Mutating a minibinder against a DUF6934 family protein

The target was a DUF6934 family protein from Sphingobacteriaceae.

Target sequence: MNNEGYDKVRSSRTATIEYKFTSIGKKGEIEKIIEYKEYSPDLPNIYNLGFGQLKEDGLSIDDTIRSDNGDMEKVLSTVAHTIYDFTTLYSDRIVYLRGSCPVRTRIYQIAINKHYDEIIKDYDVHGHIYIPKSENSELVSYNELFQKNKNYYGFLLVRR

Starting binder sequence: NIVVLDLDGPDEEFAERIVEELLRAERESERRGLSPAERRRVLRRVVERLRRVIEEHRRRGGPGRPNLRLVD

The two are predicted to dock like this:
Amino acid sequence: MNNEGYDKVRSSRTATIEYKFTSIGKKGEIEKIIEYKEYSPDLPNIYNLGFGQLKEDGLSIDDTIRSDNGDMEKVLSTVAHTIYDFTTLYSDRIVYLRGSCPVRTRIYQIAINKHYDEIIKDYDVHGHIYIPKSENSELVSYNELFQKNKNYYGFLLVRR
Amino acid sequence: NIVVLDLDGPDEEFAERIVEELLRAERESERRGLSPAERRRVLRRVVERLRRVIEEHRRRGGPGRPNLRLVD
């Protein structure tokens, strides 16, 4: 995907890497944050990509606020640019990508499907299968090589 | 374009003002419909100005050593 994204500011405050930009569209000007945080202390090379609007307290990201400004392609291009920037800076880190809800996760999956041939030039793509514990089964959680026609709970991007 | 602000200190309010100025410049360039090359030239000038602001802040005893640069 070679769509233009927003200009952005990367900050390396404390233990996190964050990118701030302003989405400009039908709802006006909305400051948005993309934040990379360690996924788990037990998995130090995996970083979760959090994306959303800065909460009113200025200290956390609300990825559940509906702030669609009619600029989804430009926003997704901006996210893709930060993934490239982050993994160029830290080439041994794996990016974990998941939406705040299944609908937002489907948006990421559709974008990956659409731009798959371009993405695999620089990344190995894996899908995360997650099936919560139920009456009849234990928790199932594993990663597999991405398949375009399969629904995933989340995605891993591994820079080659 | 990506502008990098690396903080090496506790002055959060100063850092937020720097980020606000950068975001203001980026919003203005977006509103004006500037080309990628024009946006980069504007950002280069803004970064140079803000580097001087950061240096003055340090000389007045401000904590930390913020580093500001435009990614190539």
């Amino acid at each position: 995907m070679n769509n233009e994204g927003y200009d952005k500011v990367r900050s390396s405050r404390t233990a996190t890497i964050e990118y701030k930009f302003t989405s400009i569209g039908k709802k006006g000007e909305i400051e948005k944050i993309i934040e990379y945080k360690e996924y788990s202390p037990d998995l130090p090379n995996i970083y979760n990509l959090g994306f959303g609007q800065l909460k009113e307290d200025g200290l956390s990201i609300d990825d559940t606020i509906r702030s669609d400004n009619g600029d989804m392609e430009k926003v997704l291009s901006t996210v893709a640019h930060t993934i490239y920037d982050f993994t160029t800076l830290y080439s041994d880190r794996i990016v974990y990508l998941r939406g705040s809800c299944p609908v937002r996760t489907r948006i990421y999956q559709i974008a990956i499907n659409k731009h798959y041939d371009e993405i695999i030039k620089d990344y190995d793509v894996h899908g995360h299968i997650y099936i919560p514990k139920s009456e009849n089964s234990e928790l199932v959680s594993y990663n597999e090589l991405f398949q375009k026609n399969k629904n995933y709970y989340g995605f891993l991007l591994v820079r080659r | 374009n990506i502008v990098v602000l690396d903080l090496d200190g506790p002055d959060e309010e100063f850092a937020e003002r720097i980020v606000e100025e950068l975001l203001r410049a980026e919003r203005e360039s977006e509103r004006r419909g500037l080309s990628p090359a024009e946006r980069r030239r504007v950002l280069r000038r803004v970064v140079e100005r803000l580097r001087r602001v950061i240096e003055e802040h340090r000389r007045r005893g401000g904590p930390g050593r913020p580093n500001l640069r435009l990614v190539d």

All structures and binding effects described here, however plausible, were computed rather than measured.

1. The first mutation, L5F, lay in the binder's first strand, where Leu5 formed a backbone hydrogen bond with target Arg10. With L5F, the predicted affinity rose, and this variant became the working design. Phe5 kept that bond and added one from its backbone to target Ser11, while binder Arg39 gained a salt bridge to target Asp7. The ring may have helped indirectly, by seating the strand better.

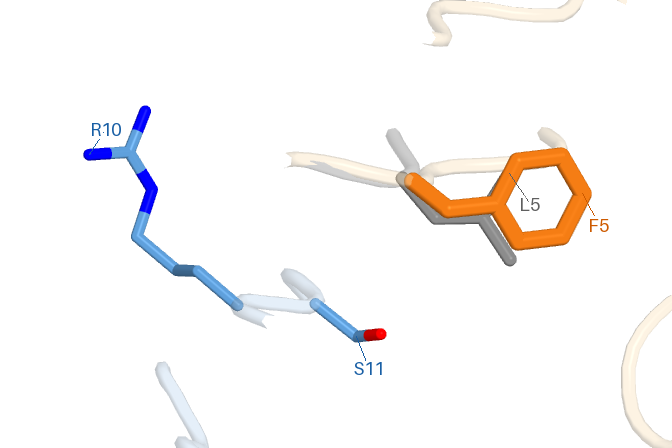
L5F beside target Arg10 and Ser11, with the old side chain gray, the new one orange and target residues blue. These views use one predicted model apiece and draw its polar contacts as dashes; a bond that most other predictions lack is treated as absent in the text.

2. N1V replaced the binder's terminal Asn1, which hydrogen-bonded to target Asp7 and the backbone of Lys8. Against the working design, its computed binding was judged far worse. No reliable bound arrangement emerged; perhaps the β-branched valine fitted poorly at the entrance to the strand.

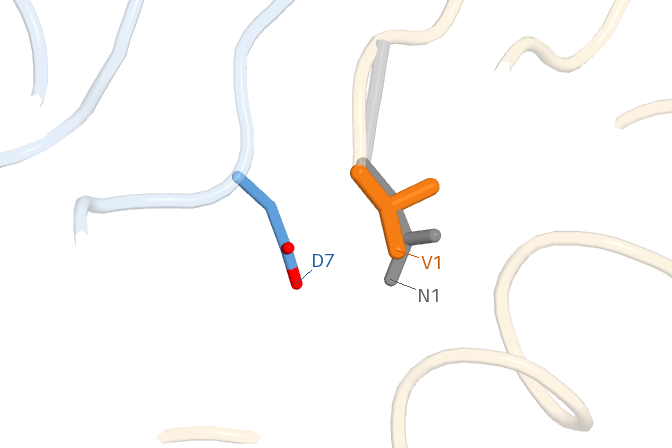
N1V beside target Asp7.

3. I2V, E26L, R31I and R39M came together. Binder Ile2 had touched target Lys8 and Asp85, and Glu26 target Asp7 and Lys8; Arg31 had formed a salt bridge with target Glu29, and Arg39 with target Glu4 and Asp7. Their predicted effect was to weaken binding. Those bridges and the Asp85 contact disappeared, while Ile31 met target Ile24. Lost charge pairing was a plausible cause, though no mutation was isolated.

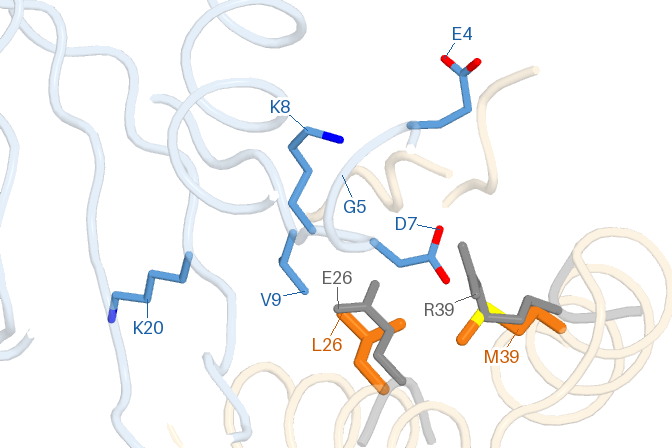
E26L and R39M among target Glu4, Asp7, Lys8 and Val9.

4. E26M changed only the first-helix glutamate lying against target Asp7 and Lys8. With it, the modelled affinity rose sharply, and the mutation was carried forward. Met26 kept both contacts and reached target Val9, and binder Pro36 met target Glu4. A flexible, uncharged chain probably suited a site bordered by an acid and a hydrophobic residue.

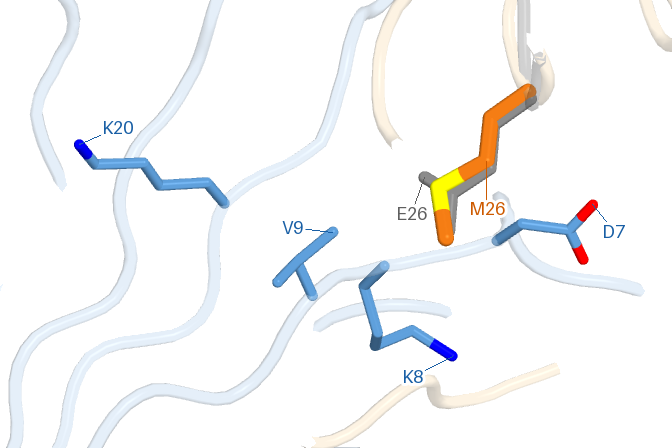
E26M with target Asp7, Lys8, Val9 and Lys20.

5. N1P removed the binder amide that hydrogen-bonded to target Asp7. Predicted binding was judged equivalent, and Asn1 stayed. Pro1 lost the hydrogen bonds to Asp7 but still rested against it and paired with the backbone of target Lys8, suggesting that the lost bonds were dispensable.

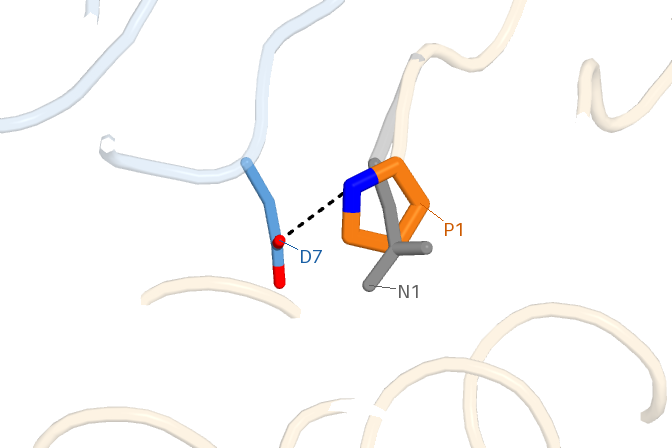
N1P beside target Asp7.

6. V4R altered a binder strand residue that only grazed target Arg10. Its computed effect was to weaken binding greatly. The variant could not be placed with confidence, possibly because the two arginines repelled each other.

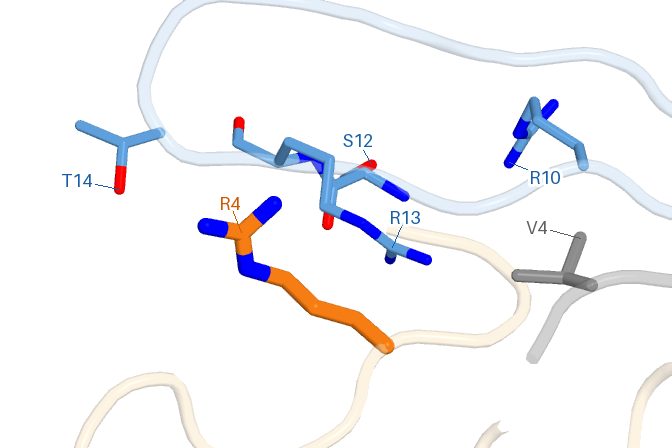
V4R, overlaid on the earlier pose, near target Arg10, Ser12 and Arg13.

7. I2L reshaped the binder side chain touching target Lys8 and Asp85. The expected affinity stayed about where it was, and the mutation was not adopted. Leu2 exchanged Asp85 for target Arg10 and Tyr19, while binder Phe5 lost its bond to target Ser11, so gains and losses may have cancelled.

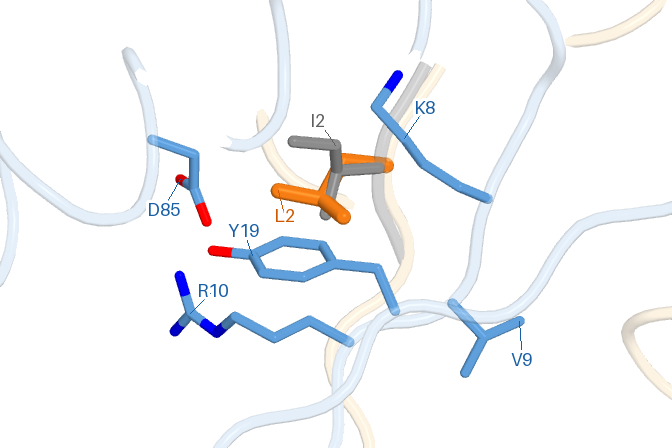
I2L among target Lys8, Arg10, Tyr19 and Asp85.

8. L23V shortened a first-helix residue nestled against target Val9, Lys20 and Phe21. Modelled binding was judged worse than that of the working design. Val23 lost Phe21 and only brushed its other neighbours, implying that this patch needed leucine's reach.

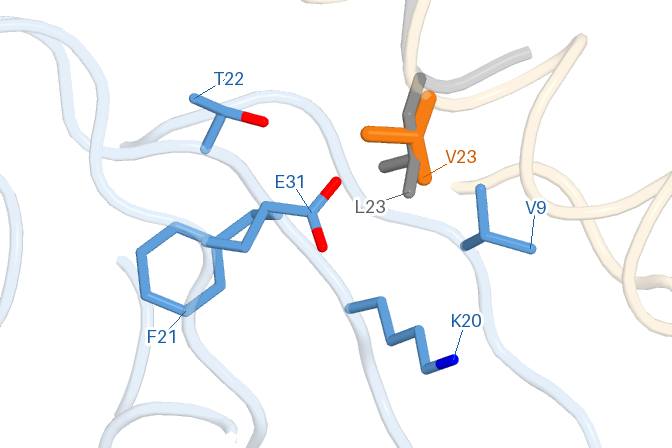
L23V facing target Val9, Lys20, Phe21, Thr22 and Glu31.

9. V4A trimmed the binder valine that lightly touched target Arg10. It left predicted binding essentially as it was, and Val4 was retained. Ala4 made the same glancing contact, so valine's extra bulk apparently contributed little.

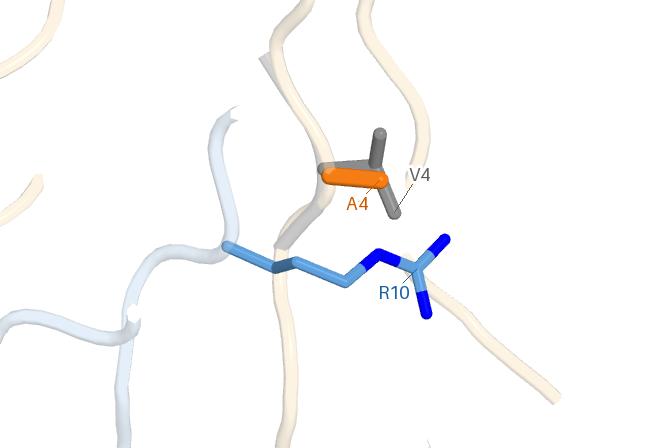
V4A beside target Arg10.

10. E30R reversed the charge of a first-helix residue that lay against target Tyr6 and Ile24 and formed a salt bridge with Lys74. With E30R, the computed affinity fell. Arg30 kept the packing and bonded to target Glu4 and Gly5, but put a positive charge near Lys74. That repulsion, with contacts lost by binder Pro36 and Leu43, probably outweighed the gains.

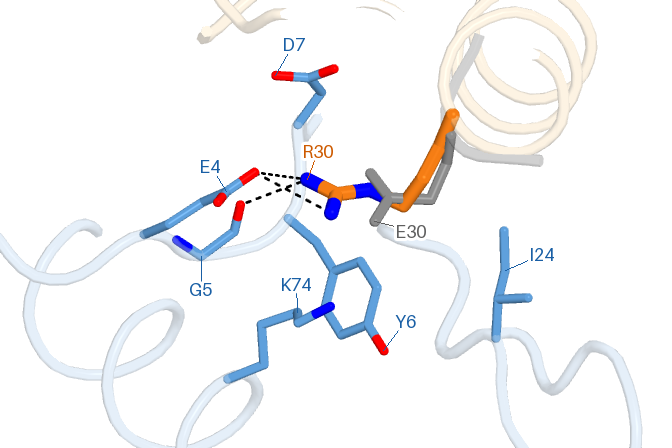
E30R among target Glu4, Gly5, Tyr6, Ile24 and Lys74.

11. F5Q replaced the binder phenylalanine whose backbone bonded to target Arg10 and Ser11. Its predicted binding was judged much worse, and no dependable complex was found. Glutamine could offer the same backbone groups, so a hydrophobic side chain may have been needed to position them.

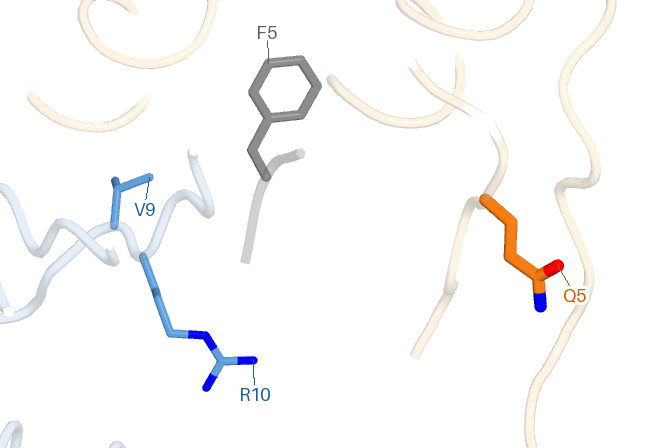
F5Q, overlaid on the earlier pose, near target Val9 and Arg10.

12. N1D, F5L, M26E and V53L were combined. Binder Asn1, Phe5 and Met26 had together contacted the target from Asp7 to Ser11, whereas Val53, in the second helix, had no lasting contact. The set severely weakened predicted binding and left the binder's placement uncertain. It undid both earlier gains and added an acid where Asn1 had met Asp7, but individual effects could not be separated.

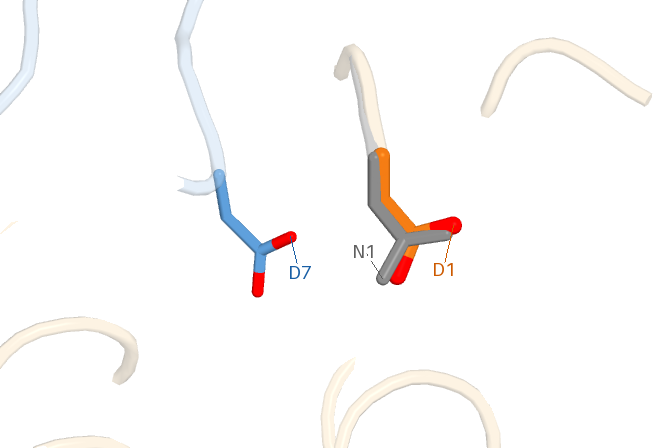
N1D beside target Asp7.

13. L43Q changed a second-helix leucine resting on target Asp7. The modelled affinity fell. Gln43 hydrogen-bonded to Asp7, but binder Asn1 lost a bond to that residue and Phe5 lost its bond to target Ser11. The new polar contact seemingly came at the expense of existing ones.

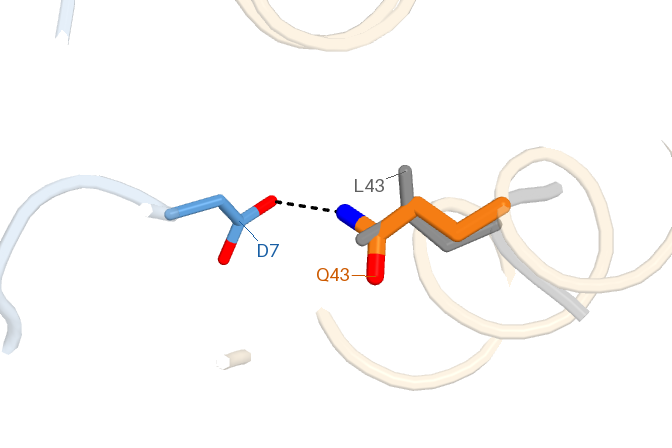
L43Q beside target Asp7.

14. V19Q replaced a first-helix valine touching target Val9. Computed binding was judged comparable, and the working design was unchanged. Gln19 left Val9 and hydrogen-bonded to target Ser11 and Lys20, which perhaps repaid the lost hydrophobic contact.

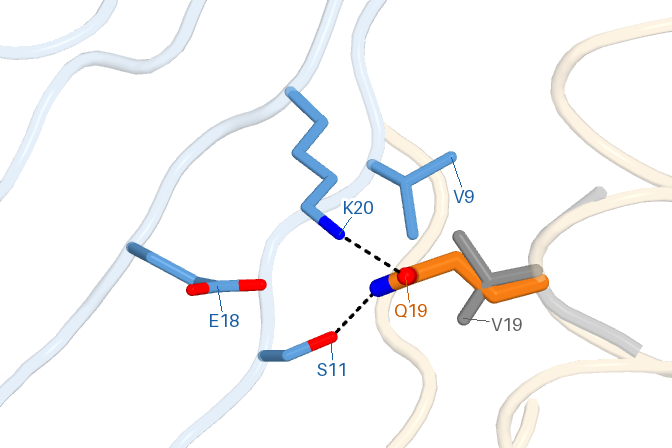
V19Q among target Val9, Ser11, Glu18 and Lys20.

15. N1P, I2L, E12R and R31K were made together. Binder Asn1 had contacted target Asp7 and Lys8, Ile2 target Lys8 and Asp85, and Arg31 target Glu29; Glu12 had no consistent partner. The combination strengthened predicted binding and became the working design. Pro1 preserved the backbone pairing, Leu2 reached target Arg10 and Tyr19, and Lys31 kept the Glu29 salt bridge while touching target Ile24. Binder Arg12 sat near target Arg13 despite their like charges. Broader packing may have helped, but no single mutation could be credited.

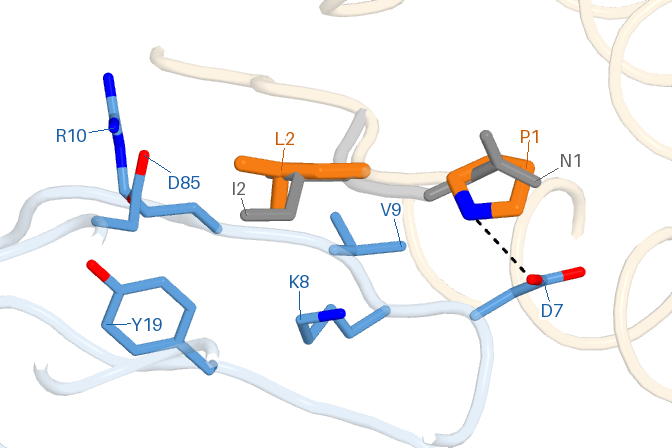
I2L and N1P with target Asp7, Lys8, Arg10, Tyr19 and Asp85.

16. V3A shortened the binder residue whose backbone paired with target Lys8 and Arg10. With V3A, the expected affinity dropped steeply, and no convincing bound structure remained. Alanine favors strands less than valine does and may have loosened this segment.

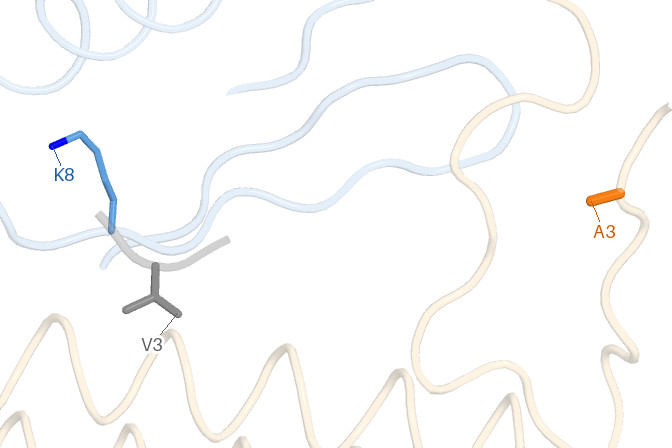
V3A, overlaid on the earlier pose, near target Lys8.

17. F5W, L23E, M26F and K31R came next. Binder Phe5 had bonded to target Arg10 and Ser11, Leu23 and Met26 had packed around target Val9, and Lys31 had met target Ile24 and Glu29. Modelled binding was judged far worse, with no trustworthy placement. Oversized rings or a charge in the hydrophobic patch could have been responsible.

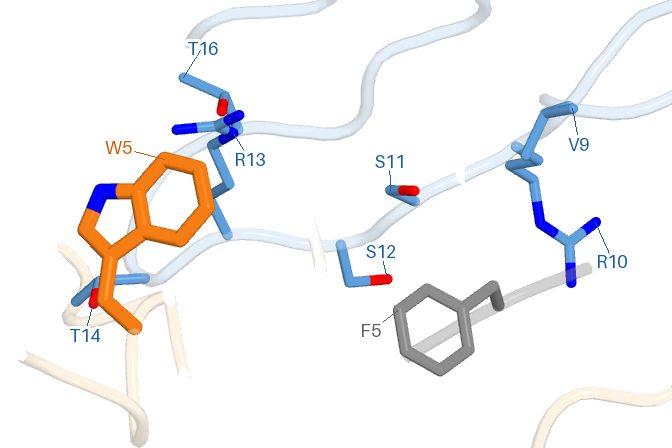
F5W, overlaid on the earlier pose, near target Val9 through Thr14 and Thr16.

18. V4I, R12D, M26I and E30R altered binder positions facing, respectively, target Arg10, Arg13, Asp7 through Val9, and Tyr6, Ile24 and Lys74. Together they greatly weakened computed binding. Ile4 still touched Arg10 and Asp12 gained a salt bridge to Arg13, but Ile26 retained only Asp7, and Arg30, though paired with target Glu4, lost Tyr6 and lay near Lys74. Earlier variants made positions 26 and 30 plausible causes, without proving it.

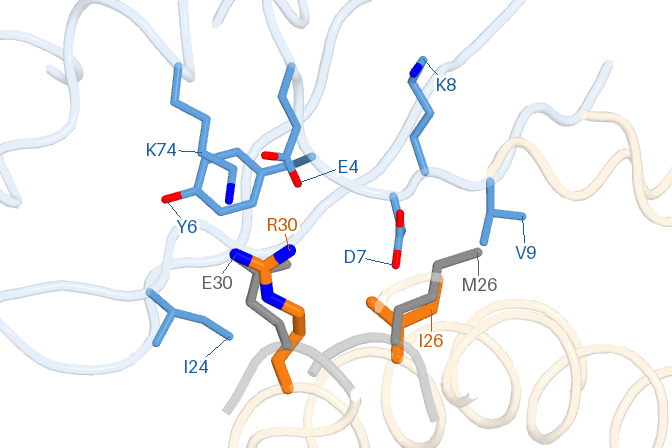
E30R and M26I among target Glu4, Tyr6, Asp7, Val9, Ile24 and Lys74.

19. R12F replaced the first-helix arginine close to target Arg13. With R12F, the predicted affinity fell sharply. Phe12 only skimmed Arg13, and binder Val19 lost contact with target Val9. These small changes did not explain so large a loss.

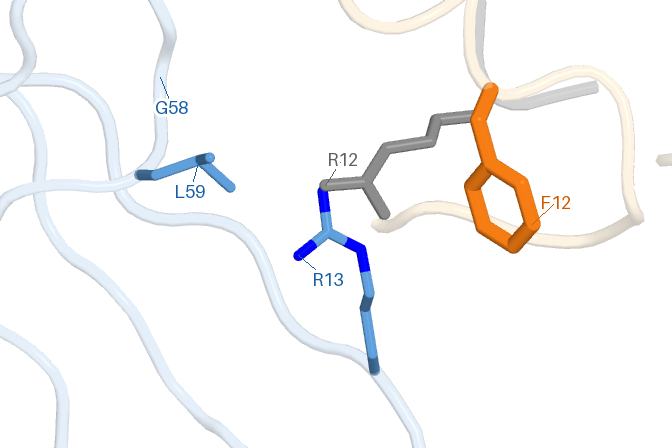
R12F near target Arg13, Gly58 and Leu59.

The best design overall was variant 15, carrying N1P, I2L, L5F, E12R, E26M and R31K. It was predicted to bind far better than the starting design, with a confidently modelled interface.

Final binder sequence: PLVVFDLDGPDREFAERIVEELLRAMRESEKRGLSPAERRRVLRRVVERLRRVIEEHRRRGGPGRPNLRLVD

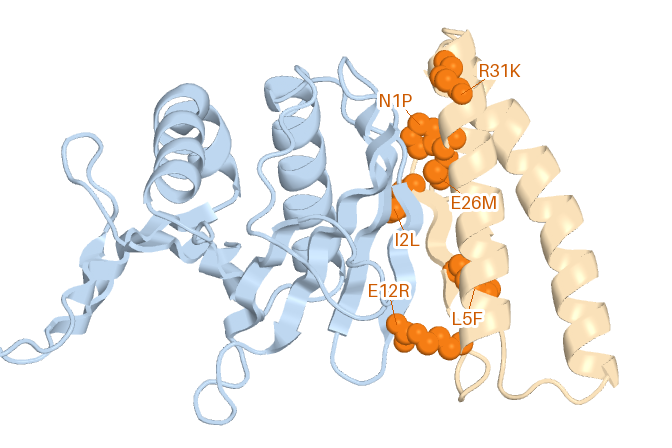
The final complex, with the target pale blue, the binder pale orange and side chains that differ from the start as orange spheres.

The predictions favored a binder strand hydrogen-bonded along target Lys8 to Ser12, with valine at binder position 3 and phenylalanine at 5, even though both contacted the target through their backbones. Position 1 accepted asparagine or proline, position 2 isoleucine or leucine, and position 4 valine or alanine. On the first helix, they favored Leu23 and Met26, hydrophobic side chains long enough to pack against target Val9, while position 19 tolerated glutamine. Around this center, the favored design matched charges: binder Glu30 with target Lys74, binder Arg27 and Lys31 with target Glu29, and binder Arg39 with target Glu4 and Asp7.

The predictions argued against shortening binder positions 3 or 23, and against arginine at 4 or 30, glutamine at 5 or 43, valine at 1 and phenylalanine at 12.